How does a nanobody grip a surface that mixes aromatic rings, exposed backbone and charges of both signs? Rings favor close nonpolar packing, while polar groups need partners to replace the water they lose. A site on a DUF3820 family protein from a Desulfobacteraceae bacterium poses this problem. All structures and binding changes here come from a computational model's assessment of predicted interfaces, not from measurement.

Target: MGGGDPMKMPYGKFKGQDIDKLPSGYLKWVAENFDESRGQGKAICKEADEEYQFREKTGTHFYEEMP

Starting nanobody: EVQLVESGGGLVQAGDSLRLSCTASGRSVSDQLFAWFRQAPGKEREFVSVIQWFMGFTDYADSVRGRFSISADSAKNTVYLQMNSLKPEDTAVYYCAVARKVSLDDVYEEEDFDHWGQGTQVTVSS

Structure prediction before any mutation:
Amino acid sequence: MGGGDPMKMPYGKFKGQDIDKLPSGYLKWVAENFDESRGQGKAICKEADEEYQFREKTGTHFYEEMP
Amino acid sequence: EVQLVESGGGLVQAGDSLRLSCTASGRSVSDQLFAWFRQAPGKEREFVSVIQWFMGFTDYADSVRGRFSISADSAKNTVYLQMNSLKPEDTAVYYCAVARKVSLDDVYEEEDFDHWGQGTQVTVSS
Repeated sequence: MGGGDPMKMPYGKFKGQDIDKLPSGYLKWVAENFDESRGQGKAICKEADEEYQFREKTGTHFYEEMP
Repeated sequence: EVQLVESGGGLVQAGDSLRLSCTASGRSVSDQLFAWFRQAPGKEREFVSVIQWFMGFTDYADSVRGRFSISADSAKNTVYLQMNSLKPEDTAVYYCAVARKVSLDDVYEEEDFDHWGQGTQVTVSS
């Protein structure tokens, strides 16, 4: 979204990576499955959803390659 | 209908290993948060380990860290708990549990989980 430093994932396989650099499938999964009512989850879920929606509007989705 | 079925418990000697399994139906091992809790006689149910497969996230209670390992097979919709270097203090009924939403607060309480298995007994003799 706008200026300022993007939030980083605090856990999991993308720990330490900026949320706006994650694959779109992971962003969607986070937006759908993280608990928005507790802890960092609200902010993370919001940022993941905002980035996913931005990519919807701009056609810029990318996805993790399958092994 | 949500169903969690634990297996693999038994009677073993201190120092032995056991592997517990939890097969789920009605919930997704790949998408949802799964945990193991245990309850020793006369004690409250306590957190043991947690996994979120899609995130590649695992965590453990301090009392089992380094000895227990949680894993999952998403194709079989099954979560495992490998328990090594077992001690008499590990004697308990072990329960599998699932939560619909993922929370990563470092503290996992019984009320965070909405479905539970029947439990499997692990007894470690000295």

Numbering is sequential along each chain, not by an antibody scheme. The target presents Tyr26, Trp29, Glu32 and Asn33 on helices, and Tyr11, Gly12, Lys13, Phe34, Asp35 and Arg38 on loops. Each design changes the incumbent, the best binder so far, and is compared with it.

Problem: What does F54L do in the binder's CDR2?

Solution: The design underperforms in silico. Phe54 packs against the target's Tyr26 and Trp29, whereas the leucine version has no reliable pose. A flat ring probably covers these aromatics better than a smaller, branched side chain.

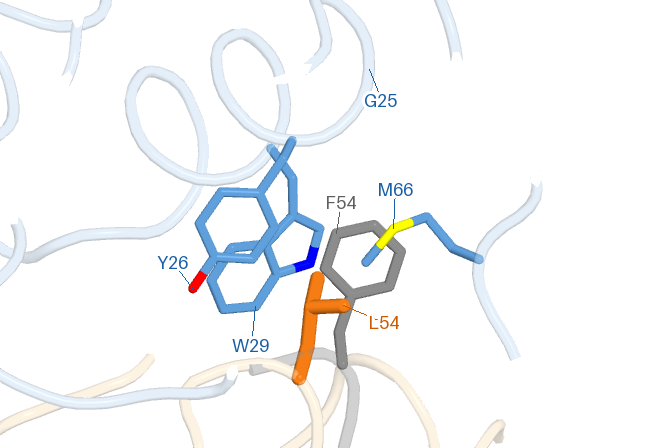
F54L near the target's Tyr26 and Trp29, with the old side chain gray, the new one orange and target residues blue. These views use one predicted model apiece and draw its polar contacts as dashes; the text counts only contacts that most of the models share.

Problem: Can histidine replace lysine in CDR3, as K101H?

Solution: It underperforms in silico. Lys101 hydrogen-bonds to the backbone of the target's Glu32 and lies against Asn33 and Asp35. With histidine the placement becomes uncertain, leaving the cause of the loss unclear.

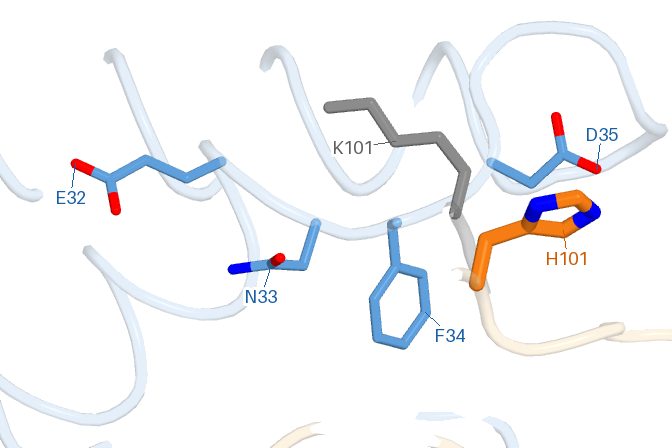
K101H beside target residues Glu32 to Asp35.

Problem: How do F54I and F57G fare together in CDR2?

Solution: The pair underperforms in silico. Binder Phe54 loses the ring that meets the target's Tyr26 and Trp29, and Phe57 the ring that meets Tyr11. No dependable pose emerges, and either loss could be responsible.

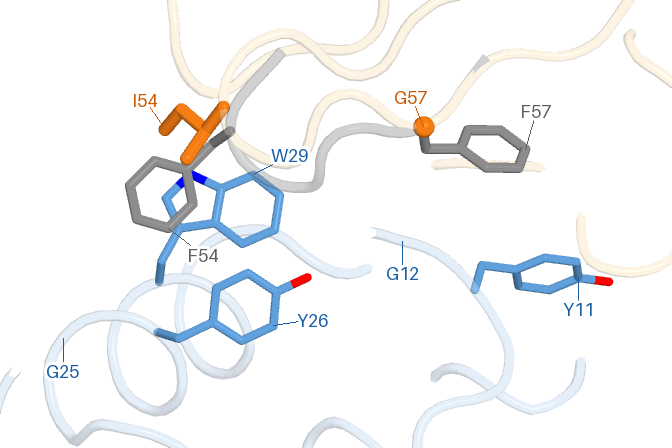
F54I and F57G laid onto the earlier pose, near the target's Tyr11, Tyr26 and Trp29.

Problem: What follows from S103P with L104M in CDR3?

Solution: The design ties in silico, so the incumbent stays. Ser103 only grazes the target's Asp35 and Arg38, while Leu104 packs on Tyr11 and bonds to it through the backbone. Pro103 takes over that hydrogen bond, and Met104 reaches the target's Pro10, Phe34, Gly41 and Ile44. Binder Lys101 gains packing on Phe34, but binder Asp31 loses its bond to Trp29, so gains and losses may cancel.

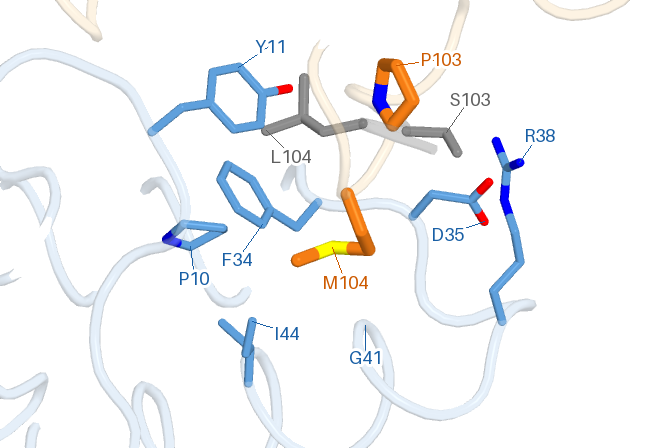
S103P and L104M with the target's Pro10, Tyr11, Phe34, Arg38 and Ile44.

Problem: How does CDR3 respond to K101T plus D106Y?

Solution: This combination underperforms in silico and cannot be placed with confidence. Threonine may be too short to reproduce Lys101's contacts with the target's Glu32, Asn33 and Asp35. However, tyrosine also adds bulk where Asp106 merely brushes target Tyr11, so the cause remains open.

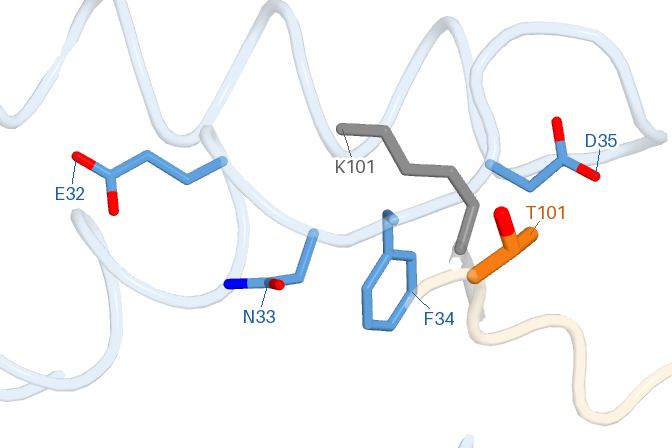
K101T alongside the target's Glu32, Asn33 and Asp35.

Problem: What happens with F54V in CDR2?

Solution: Valine underperforms in silico. Phenylalanine's packing on the target's Tyr26 and Trp29 gives way to an unresolved pose. Like leucine, valine is hydrophobic, which suggests that size and shape matter here as well.

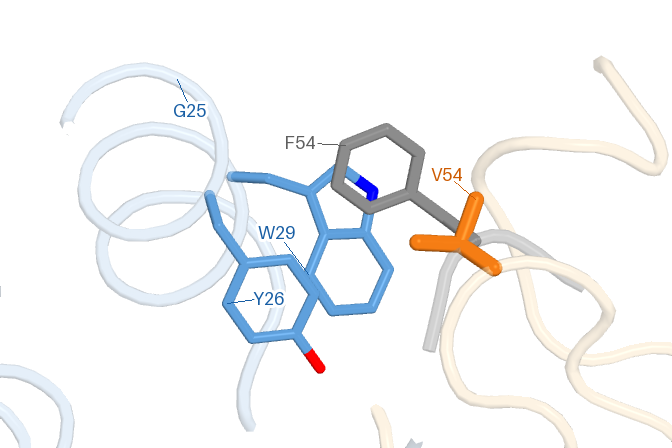
F54V next to the target's Tyr26 and Trp29.

Problem: What comes of S28T in CDR1 with L104I in CDR3?

Solution: The design outperforms in silico and becomes the incumbent, carrying both changes forward. Neither Ser28 nor Thr28 touches the target consistently. Ile104 keeps leucine's packing on target Tyr11 but lacks its backbone hydrogen bond. These contacts do not explain the gain, and neither change can be credited alone.

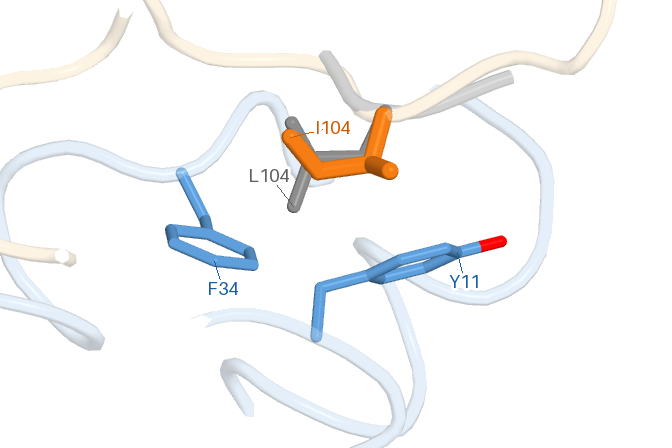
L104I near the target's Tyr11 and Phe34.

Problem: How does the binder take D31G in CDR1 with S103A in CDR3?

Solution: It underperforms in silico, with no trustworthy pose. In the incumbent, Asp31 hydrogen-bonds to the target's Trp29, and Ser103 now does so to Arg38. Glycine and alanine lack polar side chains to make such bonds, though the two effects cannot be separated.

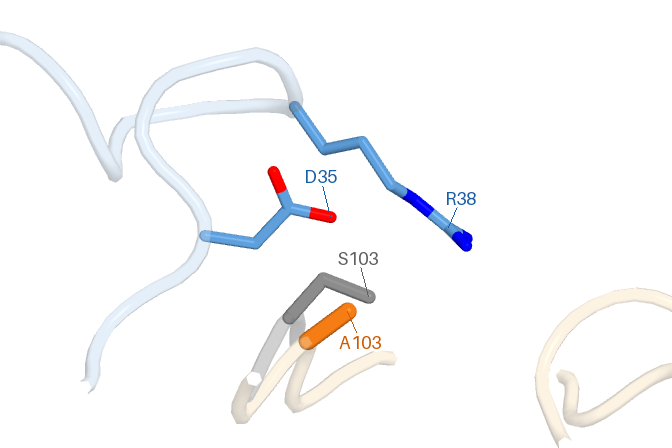
S103A beside the target's Asp35 and Arg38.

Problem: Does Q52I suit CDR2?

Solution: The change underperforms in silico. Gln52 rests against the target's Trp29, while the model cannot settle on a placement with isoleucine. Branching near the backbone may fit poorly, even though a nonpolar side chain seems a natural partner for tryptophan.

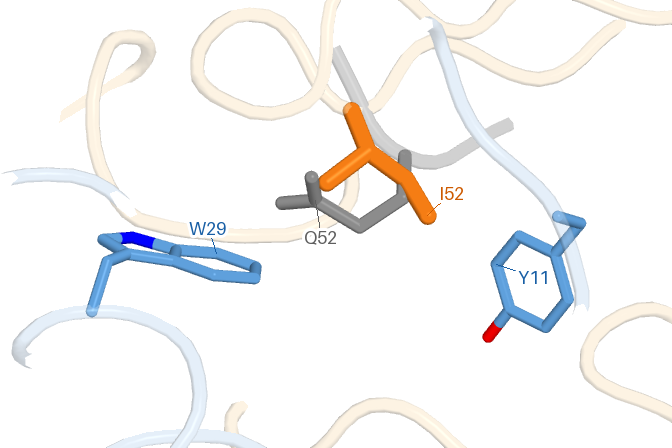
Q52I with the target's Tyr11 and Trp29.

Problem: What about M55I in CDR2 together with V102H in CDR3?

Solution: The result underperforms in silico, and its pose is unreliable. Met55 packs on the target's Tyr11, Gly12, Trp29 and Phe34 and pairs backbones with Lys13. Val102 also packs on Trp29 and Phe34, pairing backbones with Asn33 and Asp35. Either branched isoleucine or larger, more polar histidine could disturb this shared core.

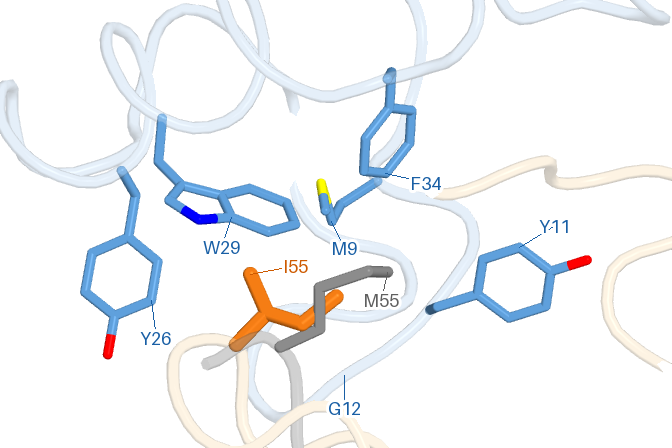
M55I among the target's Tyr11, Gly12, Trp29 and Phe34.

Problem: What is the effect of G56F in CDR2?

Solution: Phenylalanine underperforms in silico. Gly56 makes only glancing contact with the target's Gly12 and Lys13, and the variant yields no convincing pose. A bulky nonpolar ring may be awkward beside this charged stretch of loop.

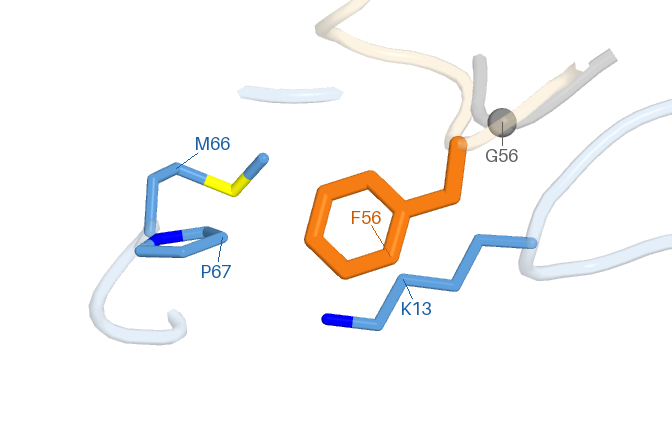
G56F near the target's Lys13, Met66 and Pro67.

Problem: How do F54L and G56F behave in combination?

Solution: They underperform by a wide margin in silico, leaving the pose undetermined. The incumbent's Phe54 packs on the target's Tyr26 and Trp29 and makes a backbone hydrogen bond to Lys13, which Gly56 skims. Each change has lost on its own, and their costs plausibly add up.

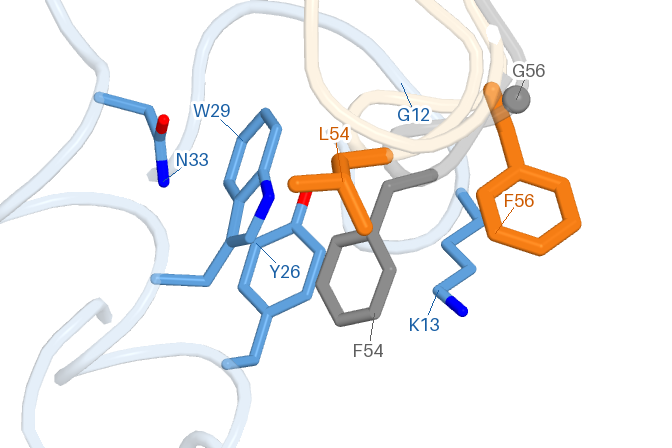
F54L and G56F laid onto the earlier pose, with the target's Lys13, Tyr26 and Trp29.

Problem: What does S103F bring to CDR3?

Solution: The design outperforms in silico, and Phe103 joins the incumbent. Serine's hydrogen bond to the target's Arg38 is replaced by packing against the same residue. An aromatic face can lie along arginine's chain and flat charged tip, which may be worth more than a water-exposed hydrogen bond.

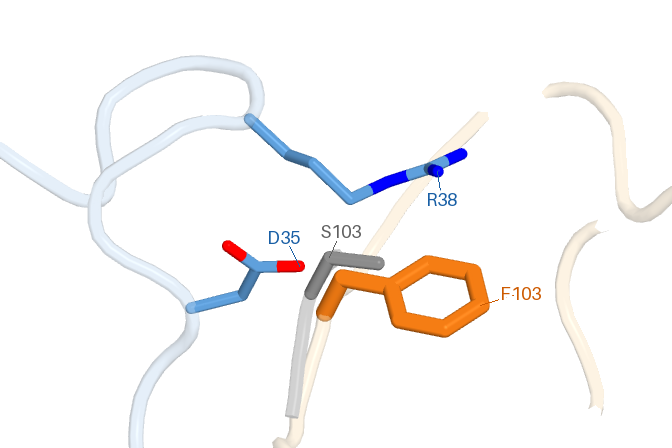
S103F by the target's Asp35 and Arg38.

Problem: How does G56E fare in CDR2?

Solution: Glutamate outperforms in silico and is carried forward. Gly56 has no lasting target contact in the incumbent, whereas Glu56 packs along the target's Lys13 and forms a salt bridge with it. Binder Phe54 loses its backbone bond to that lysine, but the matched charges apparently more than compensate.

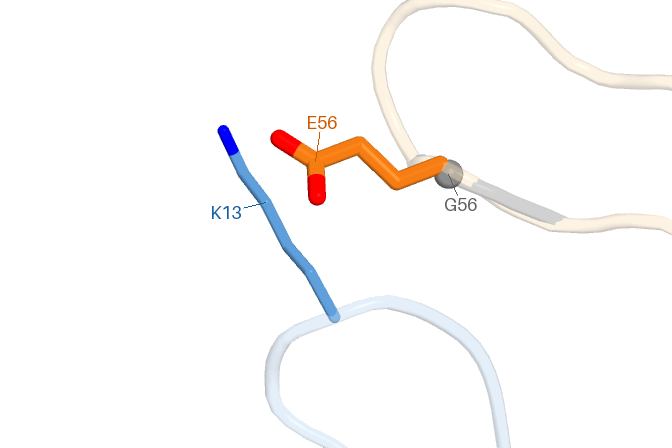
G56E with the target's Lys13.

Problem: Where does F103V leave CDR3?

Solution: The design underperforms in silico. Val103 still packs on the target's Arg38, as phenylalanine does, but neighboring binder Val102 loses its contact with Trp29. The smaller side chain probably covers less of the arginine and may shift the loop.

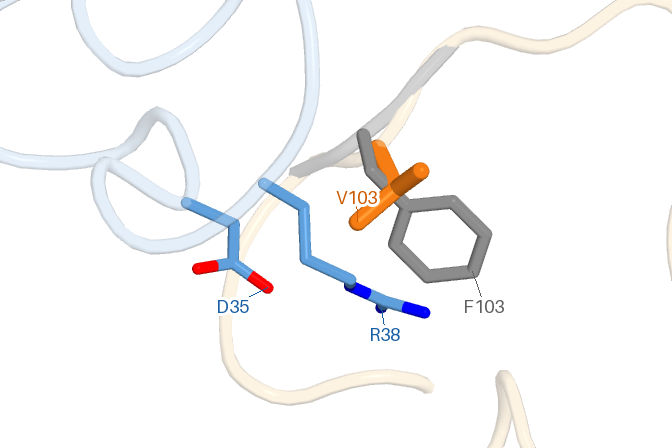
F103V near the target's Asp35 and Arg38.

Problem: What results from M55G in CDR2 with I104P in CDR3?

Solution: The pair underperforms heavily in silico and has no credible pose. Glycine deletes the Met55 side chain that packs on the target's Tyr11, Gly12, Trp29 and Phe34. Proline constrains the backbone where Ile104 meets Tyr11. Both are plausible causes, and their shares are unknown.

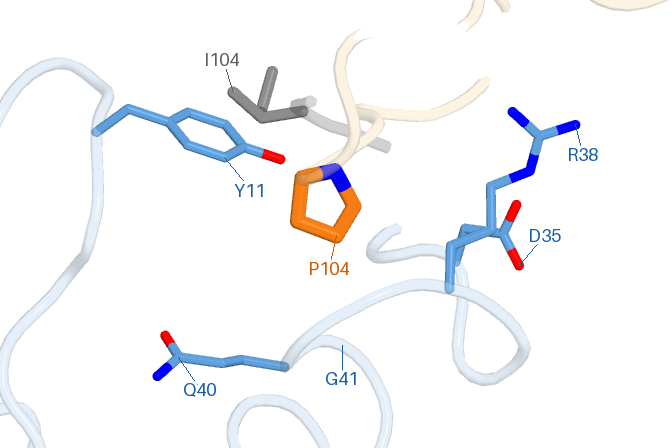
I104P with the target's Tyr11, Asp35 and Arg38.

Problem: What happens when CDR3 receives K101F and F103R?

Solution: The design draws level in silico, and the incumbent stands. Phe101 keeps lysine's packing on the target's Asn33 and Asp35, without the bond to Glu32. Arg103 gives up phenylalanine's packing on Arg38 and hardly reaches Asp35, while binder Val102 leaves Trp29. The contacts do not explain the tie, but neither Lys101 nor Phe103 appears indispensable.

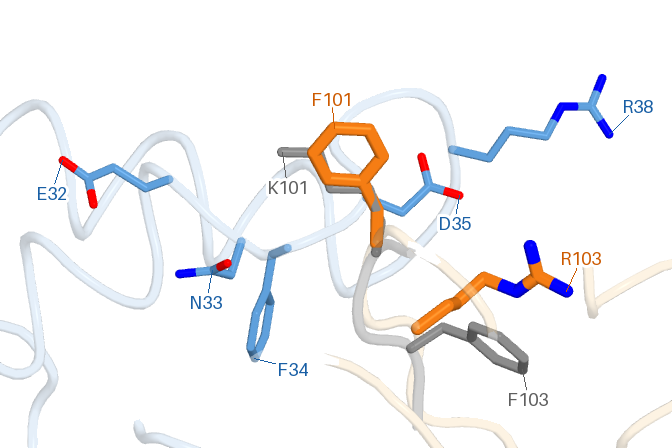
K101F and F103R near the target's Glu32, Asn33, Asp35 and Arg38.

Problem: How does CDR2 perform with F54L and E56N?

Solution: It underperforms in silico. Leu54 retains the target's Trp29 and gains a backbone bond to Lys13, but misses Tyr26. Neutral Asn56 loses glutamate's salt bridge and scarcely meets Lys13. Elsewhere, binder Asp31 trades its earlier bond to Trp29 for a backbone bond and packing, Val102 gains packing on Asn33, and Phe57 leaves Tyr11. The lost aromatic contacts and salt bridge may both contribute.

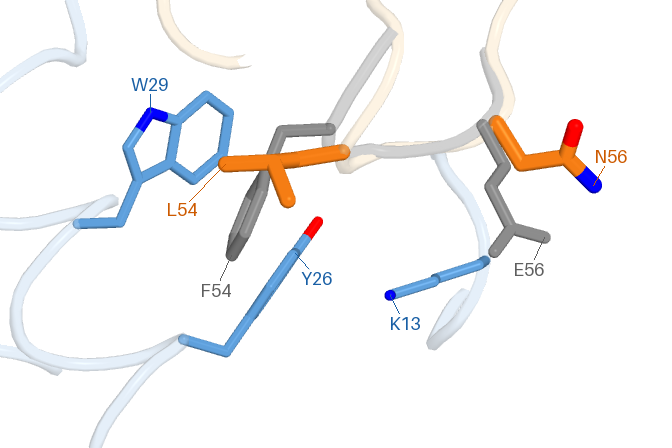
F54L and E56N with the target's Lys13, Tyr26 and Trp29.

The best design overall carries S28T, G56E, S103F and L104I. It far outperforms the starting nanobody in silico, with a moderately confident predicted interface.

Final nanobody: EVQLVESGGGLVQAGDSLRLSCTASGRTVSDQLFAWFRQAPGKEREFVSVIQWFMEFTDYADSVRGRFSISADSAKNTVYLQMNSLKPEDTAVYYCAVARKVFIDDVYEEEDFDHWGQGTQVTVSS

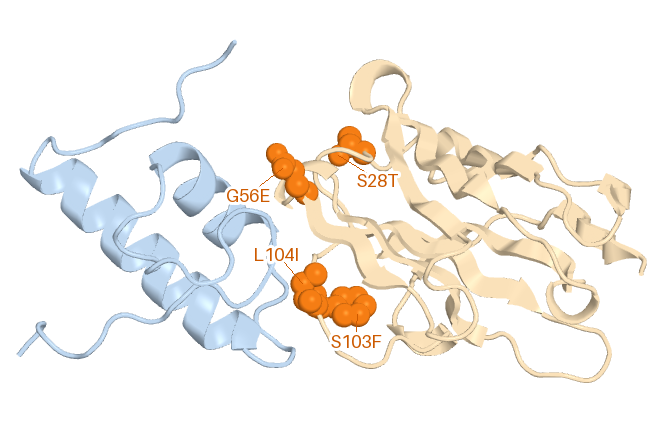
The whole final complex, with the target pale blue, the binder pale orange and side chains that differ from the start as orange spheres.

What does this target want from a binder? The predictions favor close packing over its aromatic patch: a ring at binder position 54 for Tyr26 and Trp29, with Met55 and Val102 meeting Trp29 and Phe34 and pairing backbones with the target. Binder Gln52 and Asp31 also engage Trp29, while Phe57 and Ile104 cover Tyr11. Most of these are changed only in pairs, so their individual importance is less certain.

Around that core, the predictions favor glutamate at binder position 56 for the target's Lys13, and phenylalanine over serine or valine at 103 for Arg38, which also forms a salt bridge with binder Asp112. Position 101 lies against Asn33 and Asp35, where lysine serves and phenylalanine is tolerated in one pairing. The model disfavors smaller aliphatic side chains at 54, isoleucine at 52, phenylalanine at 56, histidine at 101, and paired changes that disturb Met55 along with Val102 or Ile104.